# Mutating a minibinder against osmotically-inducible protein Y

Our target is bacterial osmotically-inducible protein Y: MRTIYGFARLLAVLALFATFQGCTTTQSHESTGQYVDDSVITSKVKAAIVNDMALKGLQINVKTYQGVVQLSGFVNSAANASKAEELARGVQGVTEVHNDLIVKGQ

We start from this 73-residue minibinder: SWLQDMLFENFLDIRRVRRLRRAARRMKRAARRAGDPRMAREAAEMERGAERVERALLEEHRVLRRVIRELAA

Folding the sequences together gives this model.
Amino acid sequence: MRTIYGFARLLAVLALFATFQGCTTTQSHESTGQYVDDSVITSKVKAAIVNDMALKGLQINVKTYQGVVQLSGFVNSAANASKAEELARGVQGVTEVHNDLIVKGQ
Amino acid sequence: SWLQDMLFENFLDIRRVRRLRRAARRMKRAARRAGDPRMAREAAEMERGAERVERALLEEHRVLRRVIRELAA
């Protein structure tokens, strides 16, 4: 009950199911659920950054892979780059932050 | 604007995760009918995971809409 054009997406889902056969031995932040957890982390980090008085409206892109958050884009000061990193580290499940923000407009 | 781009991406992600949640629910029910309790448990875990992602995306949506309103004022 799968369409042919969805075949690649189905294989990704089935591969996730296949990795669940030993599932309880995987640490929680590195488990087969880490794909879902990365999506939640990205959303929470984006919300935290957008909600911050100093950071709202800055062009900050957020990506998460296996609990590691990458921040990229532009901020207006080094202090705000550090603030964005602190906000990202405060989100549950974040294990590391790669801060690739570029300071512009000083 | 960047915030409008974020809102559009958020909207697409909400649609995608709702489709995944519904597909996982259908797979769960089909596995139960076929007498495959292992597949049913795995589909249920996917359904719950999609629900967690959906809740986070909806909260992001609410924050984005609020901030866009505040900046337009």
């Amino acid at each position: 009950m799968r369409t042919i054009y969805g075949f690649a997406r189905l294989l990704a889902v089935l591969a996730l199911f296949a990795t669940f056969q030993g599932c309880t031995t995987t640490q929680s932040h590195e488990s087969t659920g880490q794909y879902v957890d990365d999506s939640v982390i990205t959303s929470k980090v984006k919300a935290a950054i957008v909600n911050d008085m100093a950071l709202k409206g800055l062009q900050i892109n957020v990506k998460t892979y296996q609990g590691v958050v990458q921040l990229s884009g532009f901020v207006n000061s080094a202090a705000n780059a550090s603030k964005a990193e602190e906000l990202a580290r405060g989100v549950q499940g974040v294990t590391e932050v790669h801060n690739d923000l570029i300071v512009k407009g000083q | 604007s960047w915030l409008q781009d974020m809102l559009f991406e958020n909207f697409l992600d909400i649609r995608r995760v709702r489709r995944l949640r519904r597909a996982a629910r259908r797979m769960k029910r089909a596995a139960r009918r076929a007498g495959d309790p292992r597949m049913a448990r795995e589909a249920a875990e996917m359904e719950r995971g999609a629900e967690r992602v959906e809740r986070a995306l909806l909260e992001e949506h609410r924050v984005l809409r609020r901030v866009i309103r505040e900046l337009a004022a």

Every structure and every effect on binding here is a computed prediction, not a measurement.

## E42->D

We begin on helix 2 of the binder, where E42 has no lasting contact with the target. What E42->D does, basically, is leave predicted binding as it was. Aspartate keeps the negative charge on a shorter side chain and finds no partner either, so the target presumably sees little difference. The starting design remains our parent, the best design so far, on which each mutant is built.

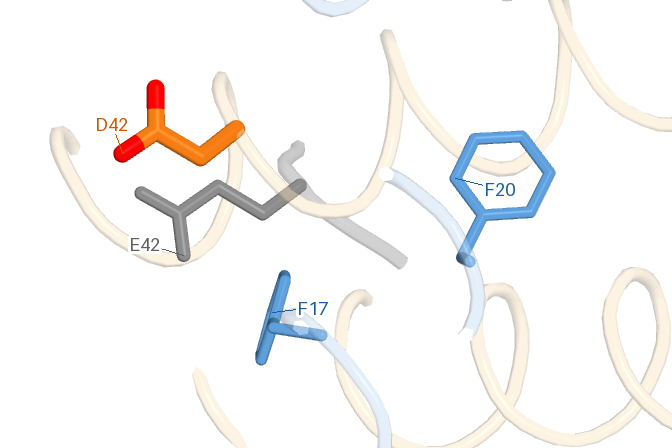
E42->D near target F17 and F20, with the old side chain in gray, the new one in orange and target residues in blue. The close-ups each come from a single predicted structure, whose polar contacts are dashed; only those that persist from model to model count as bonds in the text.

## L57->Y

Further along helix 2, binder L57 only grazes target S43. We look at L57->Y, and the predicted call is that it enhances binding.

The tyrosine rests against S43 on the target's helix. Serine is small, and a broad aromatic ring probably fills space over it that leucine leaves open. This mutant becomes the parent.

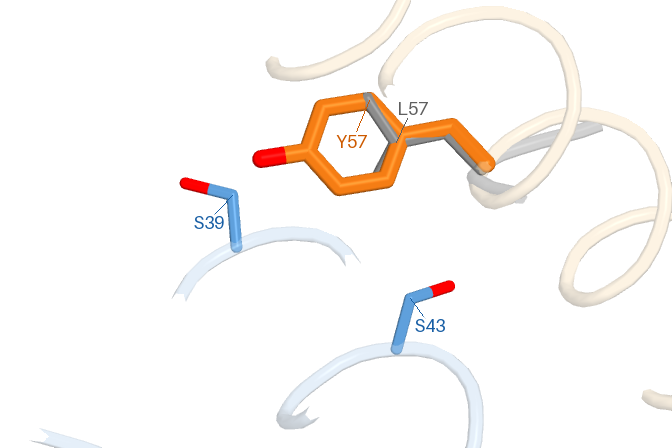
L57->Y with target S39 and S43.

## E60->L

Binder E60, a turn away, hydrogen-bonds to target S43 and lies against target K46. If E60->L is introduced, the predicted verdict for binding is improvement.

Leucine gives up the hydrogen bond, stays against K46 and picks up target A47, which binder V63 stops touching. An acid beside a lysine may look attractive, but much of a lysine is hydrocarbon. That stem and the neighboring alanine seem to form a patch better suited to a nonpolar side chain. We carry L60 forward.

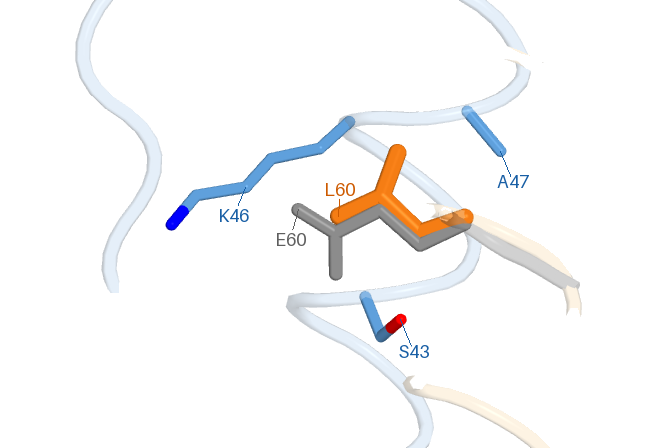
E60->L with target S43, K46 and A47, the old binder overlaid on the new pose.

## E45->G

Binder E45 sits on helix 2 without a steady partner on the target. What happens to predicted binding with E45->G is that it stays put. Glycine makes no contact either. It usually destabilizes a helix, but any such cost does not show in this comparison. We keep the parent.

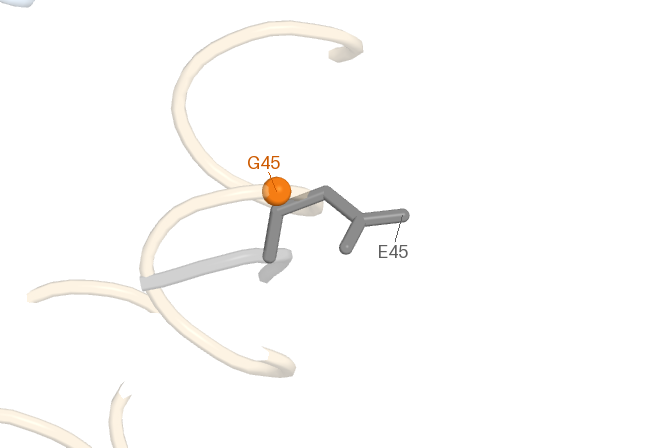
E45->G, with no target residue near enough to draw.

## L64->Y

Binder L64, on helix 2, leans on the hydrophobic side chain of target V50. After L64->Y, the binder is predicted to bind much as before.

Tyrosine still covers V50. Around it, binder L60 gains contact with target S43 and binder E70 forms a salt bridge to target K56, while binder M6 comes off V50. The gains and the loss may roughly cancel. The parent keeps L64.

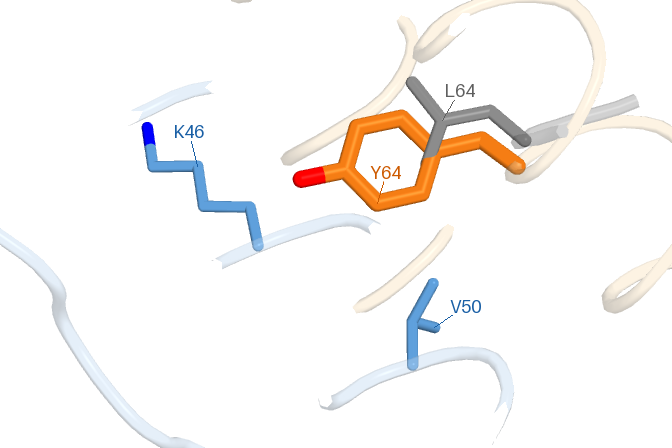
L64->Y with target K46 and V50.

## Y57->N

Back to binder Y57, which rests against target S43. Introducing Y57->N lowers the binder's predicted affinity for the target.

Asparagine makes its own hydrogen bond to S43, and binder W2 gains contact with target N61, but the hydrogen bond from the backbone of binder A56 to S43 disappears. The likely reading is that we trade one hydrogen bond for another and lose the ring's packing along the way. Y57 stays.

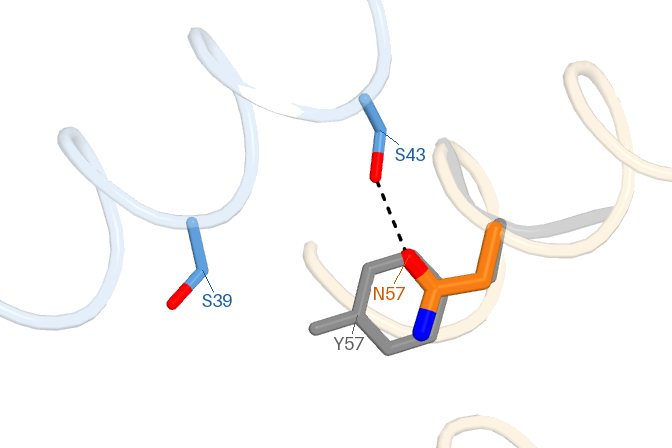
Y57->N with target S39 and S43.

## L71->E

Near the end of helix 2, binder L71 just brushes K56, in a loop of the target. What L71->E does, basically, is boost predicted binding.

The glutamate lies along K56 and forms a salt bridge with it. Leucine has nothing to offer the lysine's positive tip, so charge pairing plausibly explains the gain. Compare binder position 60: whether a lysine is better met by an acid or a hydrocarbon seems to depend on its surroundings. E71 joins the parent.

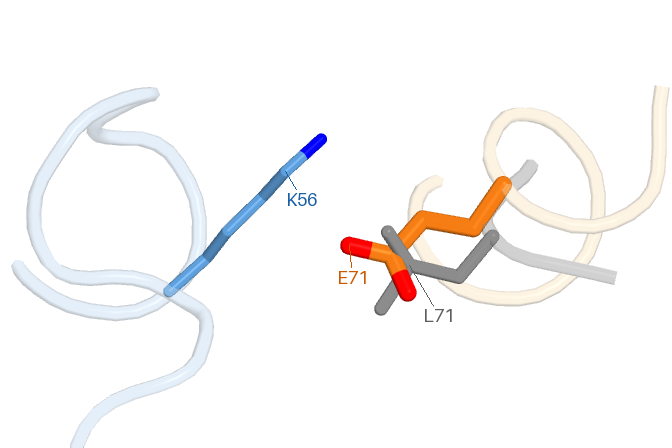
L71->E with target K56.

## A56->H

Binder A56, in the middle of helix 2, touches target V40 and hydrogen-bonds through its backbone to target S43. We try A56->H, and the predicted call is no real effect on binding.

Histidine keeps both interactions and reaches target K44. The binder also moves, bringing its W2 onto target N61 and ending the packing of its R52 against target V36. There seems to be room for a larger residue, but no net reward. We stay with A56.

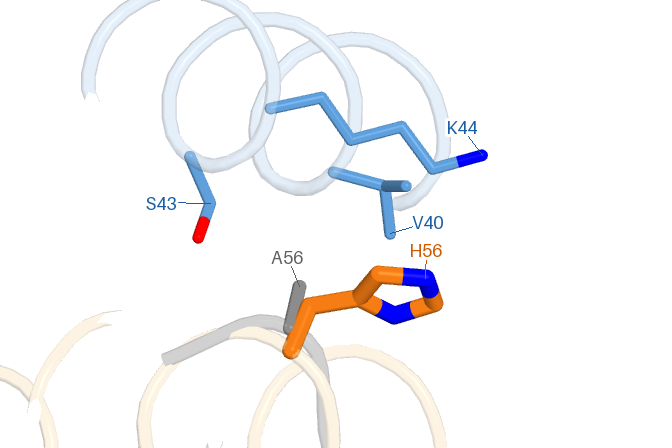
A56->H with target V40, S43 and K44.

## L64->W

We return to binder L64 and its contact with target V50. If L64->W is introduced, the predicted verdict for binding is severe impairment.

This mutant has no reliably modelled position on the target, so we have no new contacts to read. Since tyrosine is tolerated here, an aromatic ring as such is unlikely to be the trouble. Perhaps tryptophan's wider, fused rings exceed the space available. We keep the leucine.

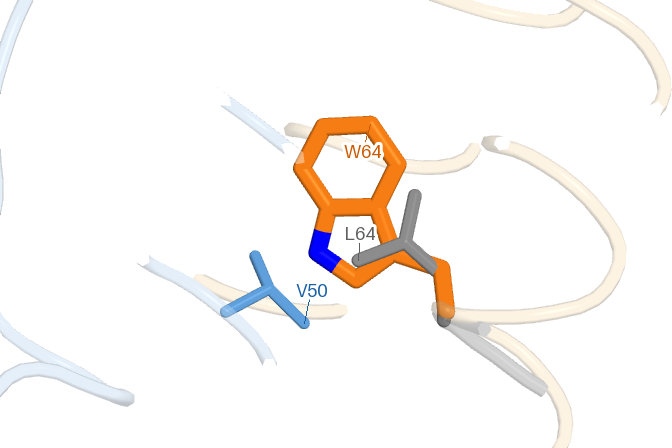
L64->W with target V50.

## M6->F

Binder M6 reaches the same target residue, V50, from helix 1. What happens to predicted binding with M6->F is that it drops sharply.

Phenylalanine still touches V50, and binder L20 gains contact with target F17, but binder W2 loses its hydrogen bond to the backbone of target L58. A rigid ring may fit poorly where flexible methionine can adapt, disturbing the start of helix 1. The contacts alone do not explain so large a drop. M6 stays.

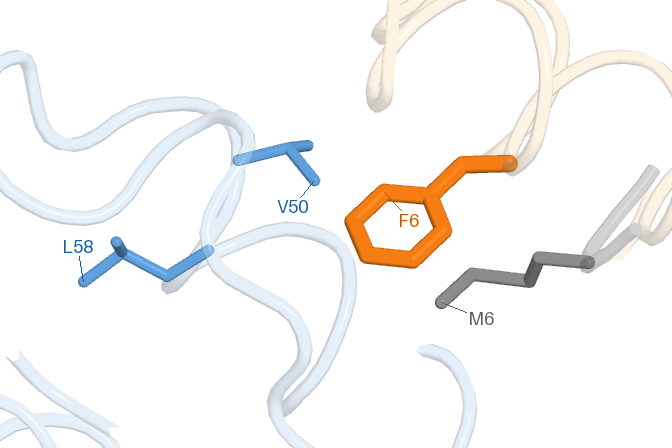
M6->F with target V50 and L58.

## M46->V

On helix 2, binder M46 makes only glancing contact with target T32. After M46->V, the binder is expected to bind about as well as before. The shorter valine has no lasting contact, and the binder settles in a different position. The methionine's light touch apparently contributes little. The parent is unchanged.

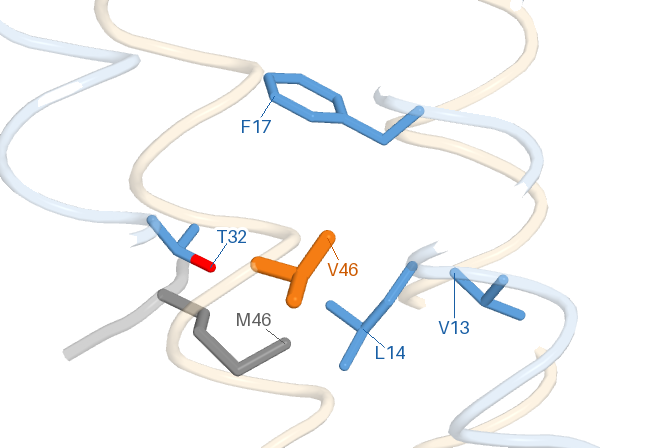
M46->V with target V13, L14, F17 and T32.

## R52->T

Binder R52, also on helix 2, lies against target V36 and forms a salt bridge with target D37. Introducing R52->T keeps the predicted affinity about where it is.

Threonine holds on to V36 but loses the salt bridge. Charge pairs exposed to water often bring little net benefit, because both partners are already well solvated, and that may be the case here. The parent retains R52.

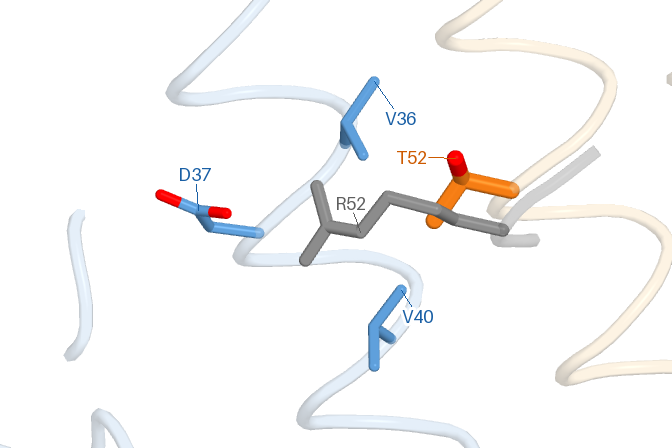
R52->T with target V36, D37 and V40.

## A50->F

Binder A50 is a small helix 2 residue with no steady hold on the target. What A50->F does, basically, is strengthen predicted binding.

The phenylalanine settles against target T32, Y35 and V36, which lie together on one face of a helix. They offer methyl groups and an aromatic ring, and the gain probably comes from burying this surface, which alanine is too short to reach. We carry F50 forward.

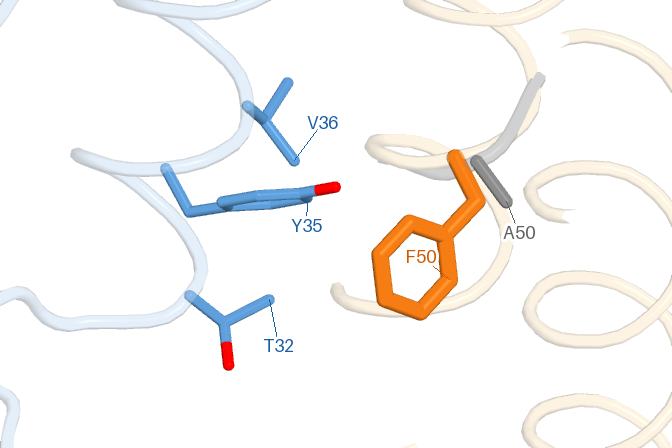
A50->F with target T32, Y35 and V36.

## L3->E

Near the start of helix 1, binder L3 is another neighbor of target V50. We look at L3->E, and the predicted call is that binding hardly changes.

The glutamate leaves V50 and hydrogen-bonds to the backbone of target G57. The binder shifts, and its E71 loses both its packing and its salt bridge with target K56. The new arrangement may compensate for those losses, though we cannot separate the contributions. We keep L3.

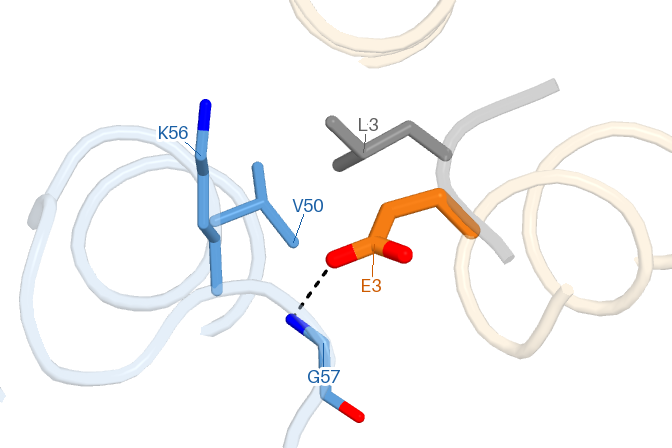
L3->E with target V50, K56 and G57.

## M39->L

Binder M39, early in helix 2, does not consistently touch the target. If M39->L is introduced, the predicted verdict for binding is no change. Leucine finds no partner either, and exchanging similarly sized nonpolar residues presumably leaves the interface undisturbed. The parent stands.

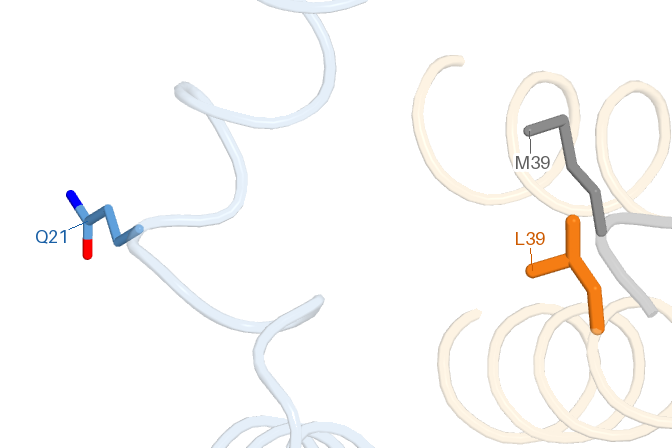
M39->L near target Q21.

## F50->L

Binder F50 covers target T32, Y35 and V36. What happens to predicted binding with F50->L is that it goes down.

Leucine merely skims V36 and loses T32 and Y35. Taken with the alanine we started from, this suggests that being nonpolar is not enough here: the side chain seems to need the reach and broad face of the ring. F50 stays.

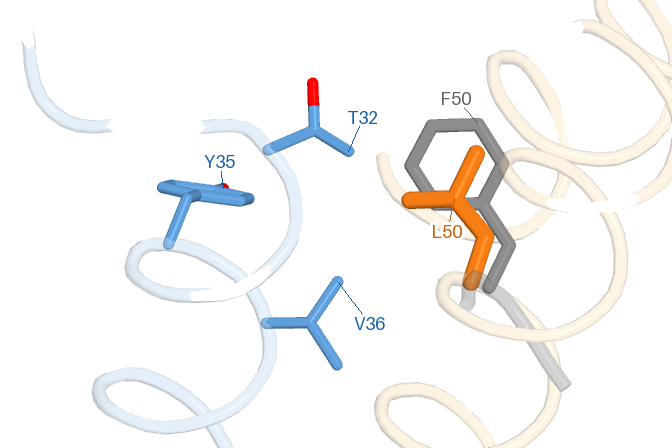
F50->L with target T32, Y35 and V36.

## V67->W

Binder V67, late in helix 2, sits against target V50. After V67->W, the binder is predicted to bind more loosely.

Tryptophan touches target V50, M53 and K56 and hydrogen-bonds to target N51. But the binder moves: its M27 and M46 meet target F17, while its R52 and E71 stop packing against target V36 and K56, respectively. Making room for the large ring probably costs more across the interface than the added contacts return. We keep V67.

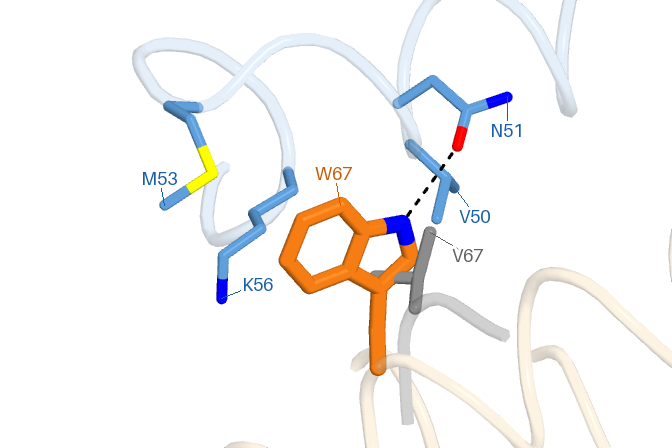
V67->W with target V50, N51, M53 and K56.

## M39->Q

We revisit binder M39, still without a steady target contact. Introducing M39->Q leaves the predicted affinity about the same. The binder's placement changes, but the polar glutamine engages the target no more than methionine or leucine does, so this position seems to matter little for recognition. The parent keeps M39.

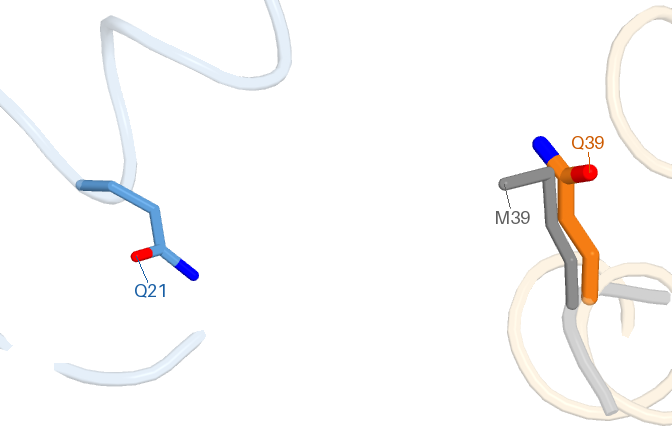
M39->Q near target Q21.

## W2->V

At the tip of helix 1, binder W2 hydrogen-bonds to the backbone of target L58 and rests on target Q59. What W2->V does, basically, is leave predicted binding where it was.

Valine's side chain cannot make that hydrogen bond, and it touches target G57 instead. This loop seems to accept either arrangement, which also suggests that losing the same bond is not the whole story behind M6->F. W2 remains.

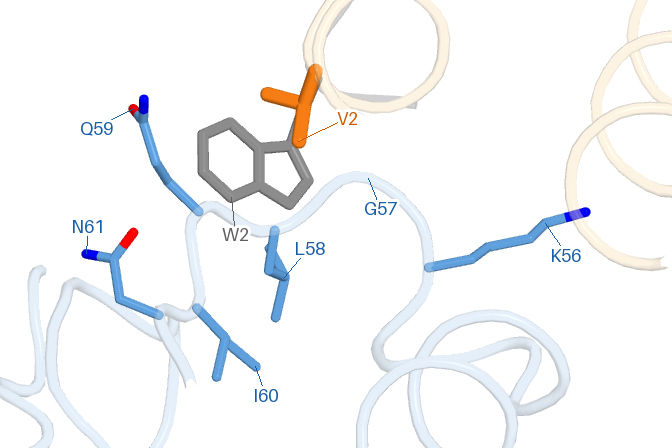
W2->V with target K56, G57, L58, Q59, I60 and N61.

## A50->F + L57->Y + E60->L + L71->E

The best design overall carries A50->F + L57->Y + E60->L + L71->E, all on helix 2. It is predicted to bind far better than the starting design, and its interface is modelled with confidence.

Here is its sequence: SWLQDMLFENFLDIRRVRRLRRAARRMKRAARRAGDPRMAREAAEMERGFERVERAYLELHRVLRRVIREEAA

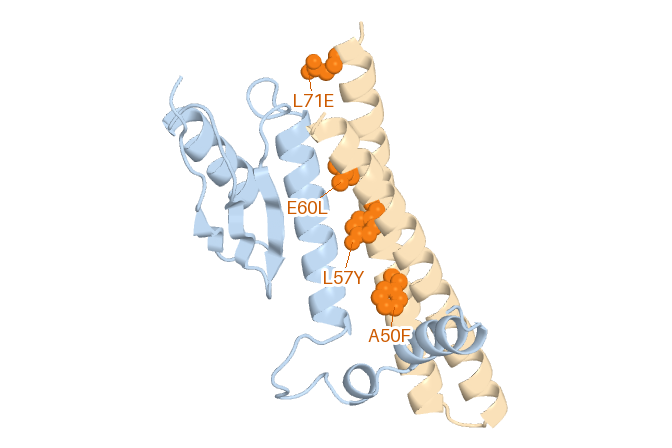
The whole final complex, with the target in pale blue, the binder in pale orange and side chains that differ from the start as orange spheres.

So what does this target want from a binder? The predictions favor a helix laid along the target's helical surface from T32 to N51, making mostly nonpolar contacts. At binder position 50 they favor phenylalanine over alanine or leucine, to cover target T32, Y35 and V36. At binder position 57 they favor tyrosine over leucine or asparagine against target S43, and at position 60, leucine over glutamate against target K46 and A47. Where the binder meets the loop at target K56, they favor a glutamate at position 71.

Target V50 is surrounded by binder L3, M6, V63, L64 and V67, and here the predictions favor keeping moderately sized aliphatic side chains at positions 6, 64 and 67. Tyrosine is tolerated at 64, but tryptophan there and phenylalanine at 6 carry large predicted penalties, and tryptophan at 67 also does worse despite its extra contacts.

Binder positions 2, 3, 52 and 56 touch the target yet accept the mutations we see here, as do the more peripheral positions 39, 42, 45 and 46. Overall, the predictions favor filling open space along the target's helix, and they argue against crowding target V50 or giving up the ring over target S43 for a hydrogen bond.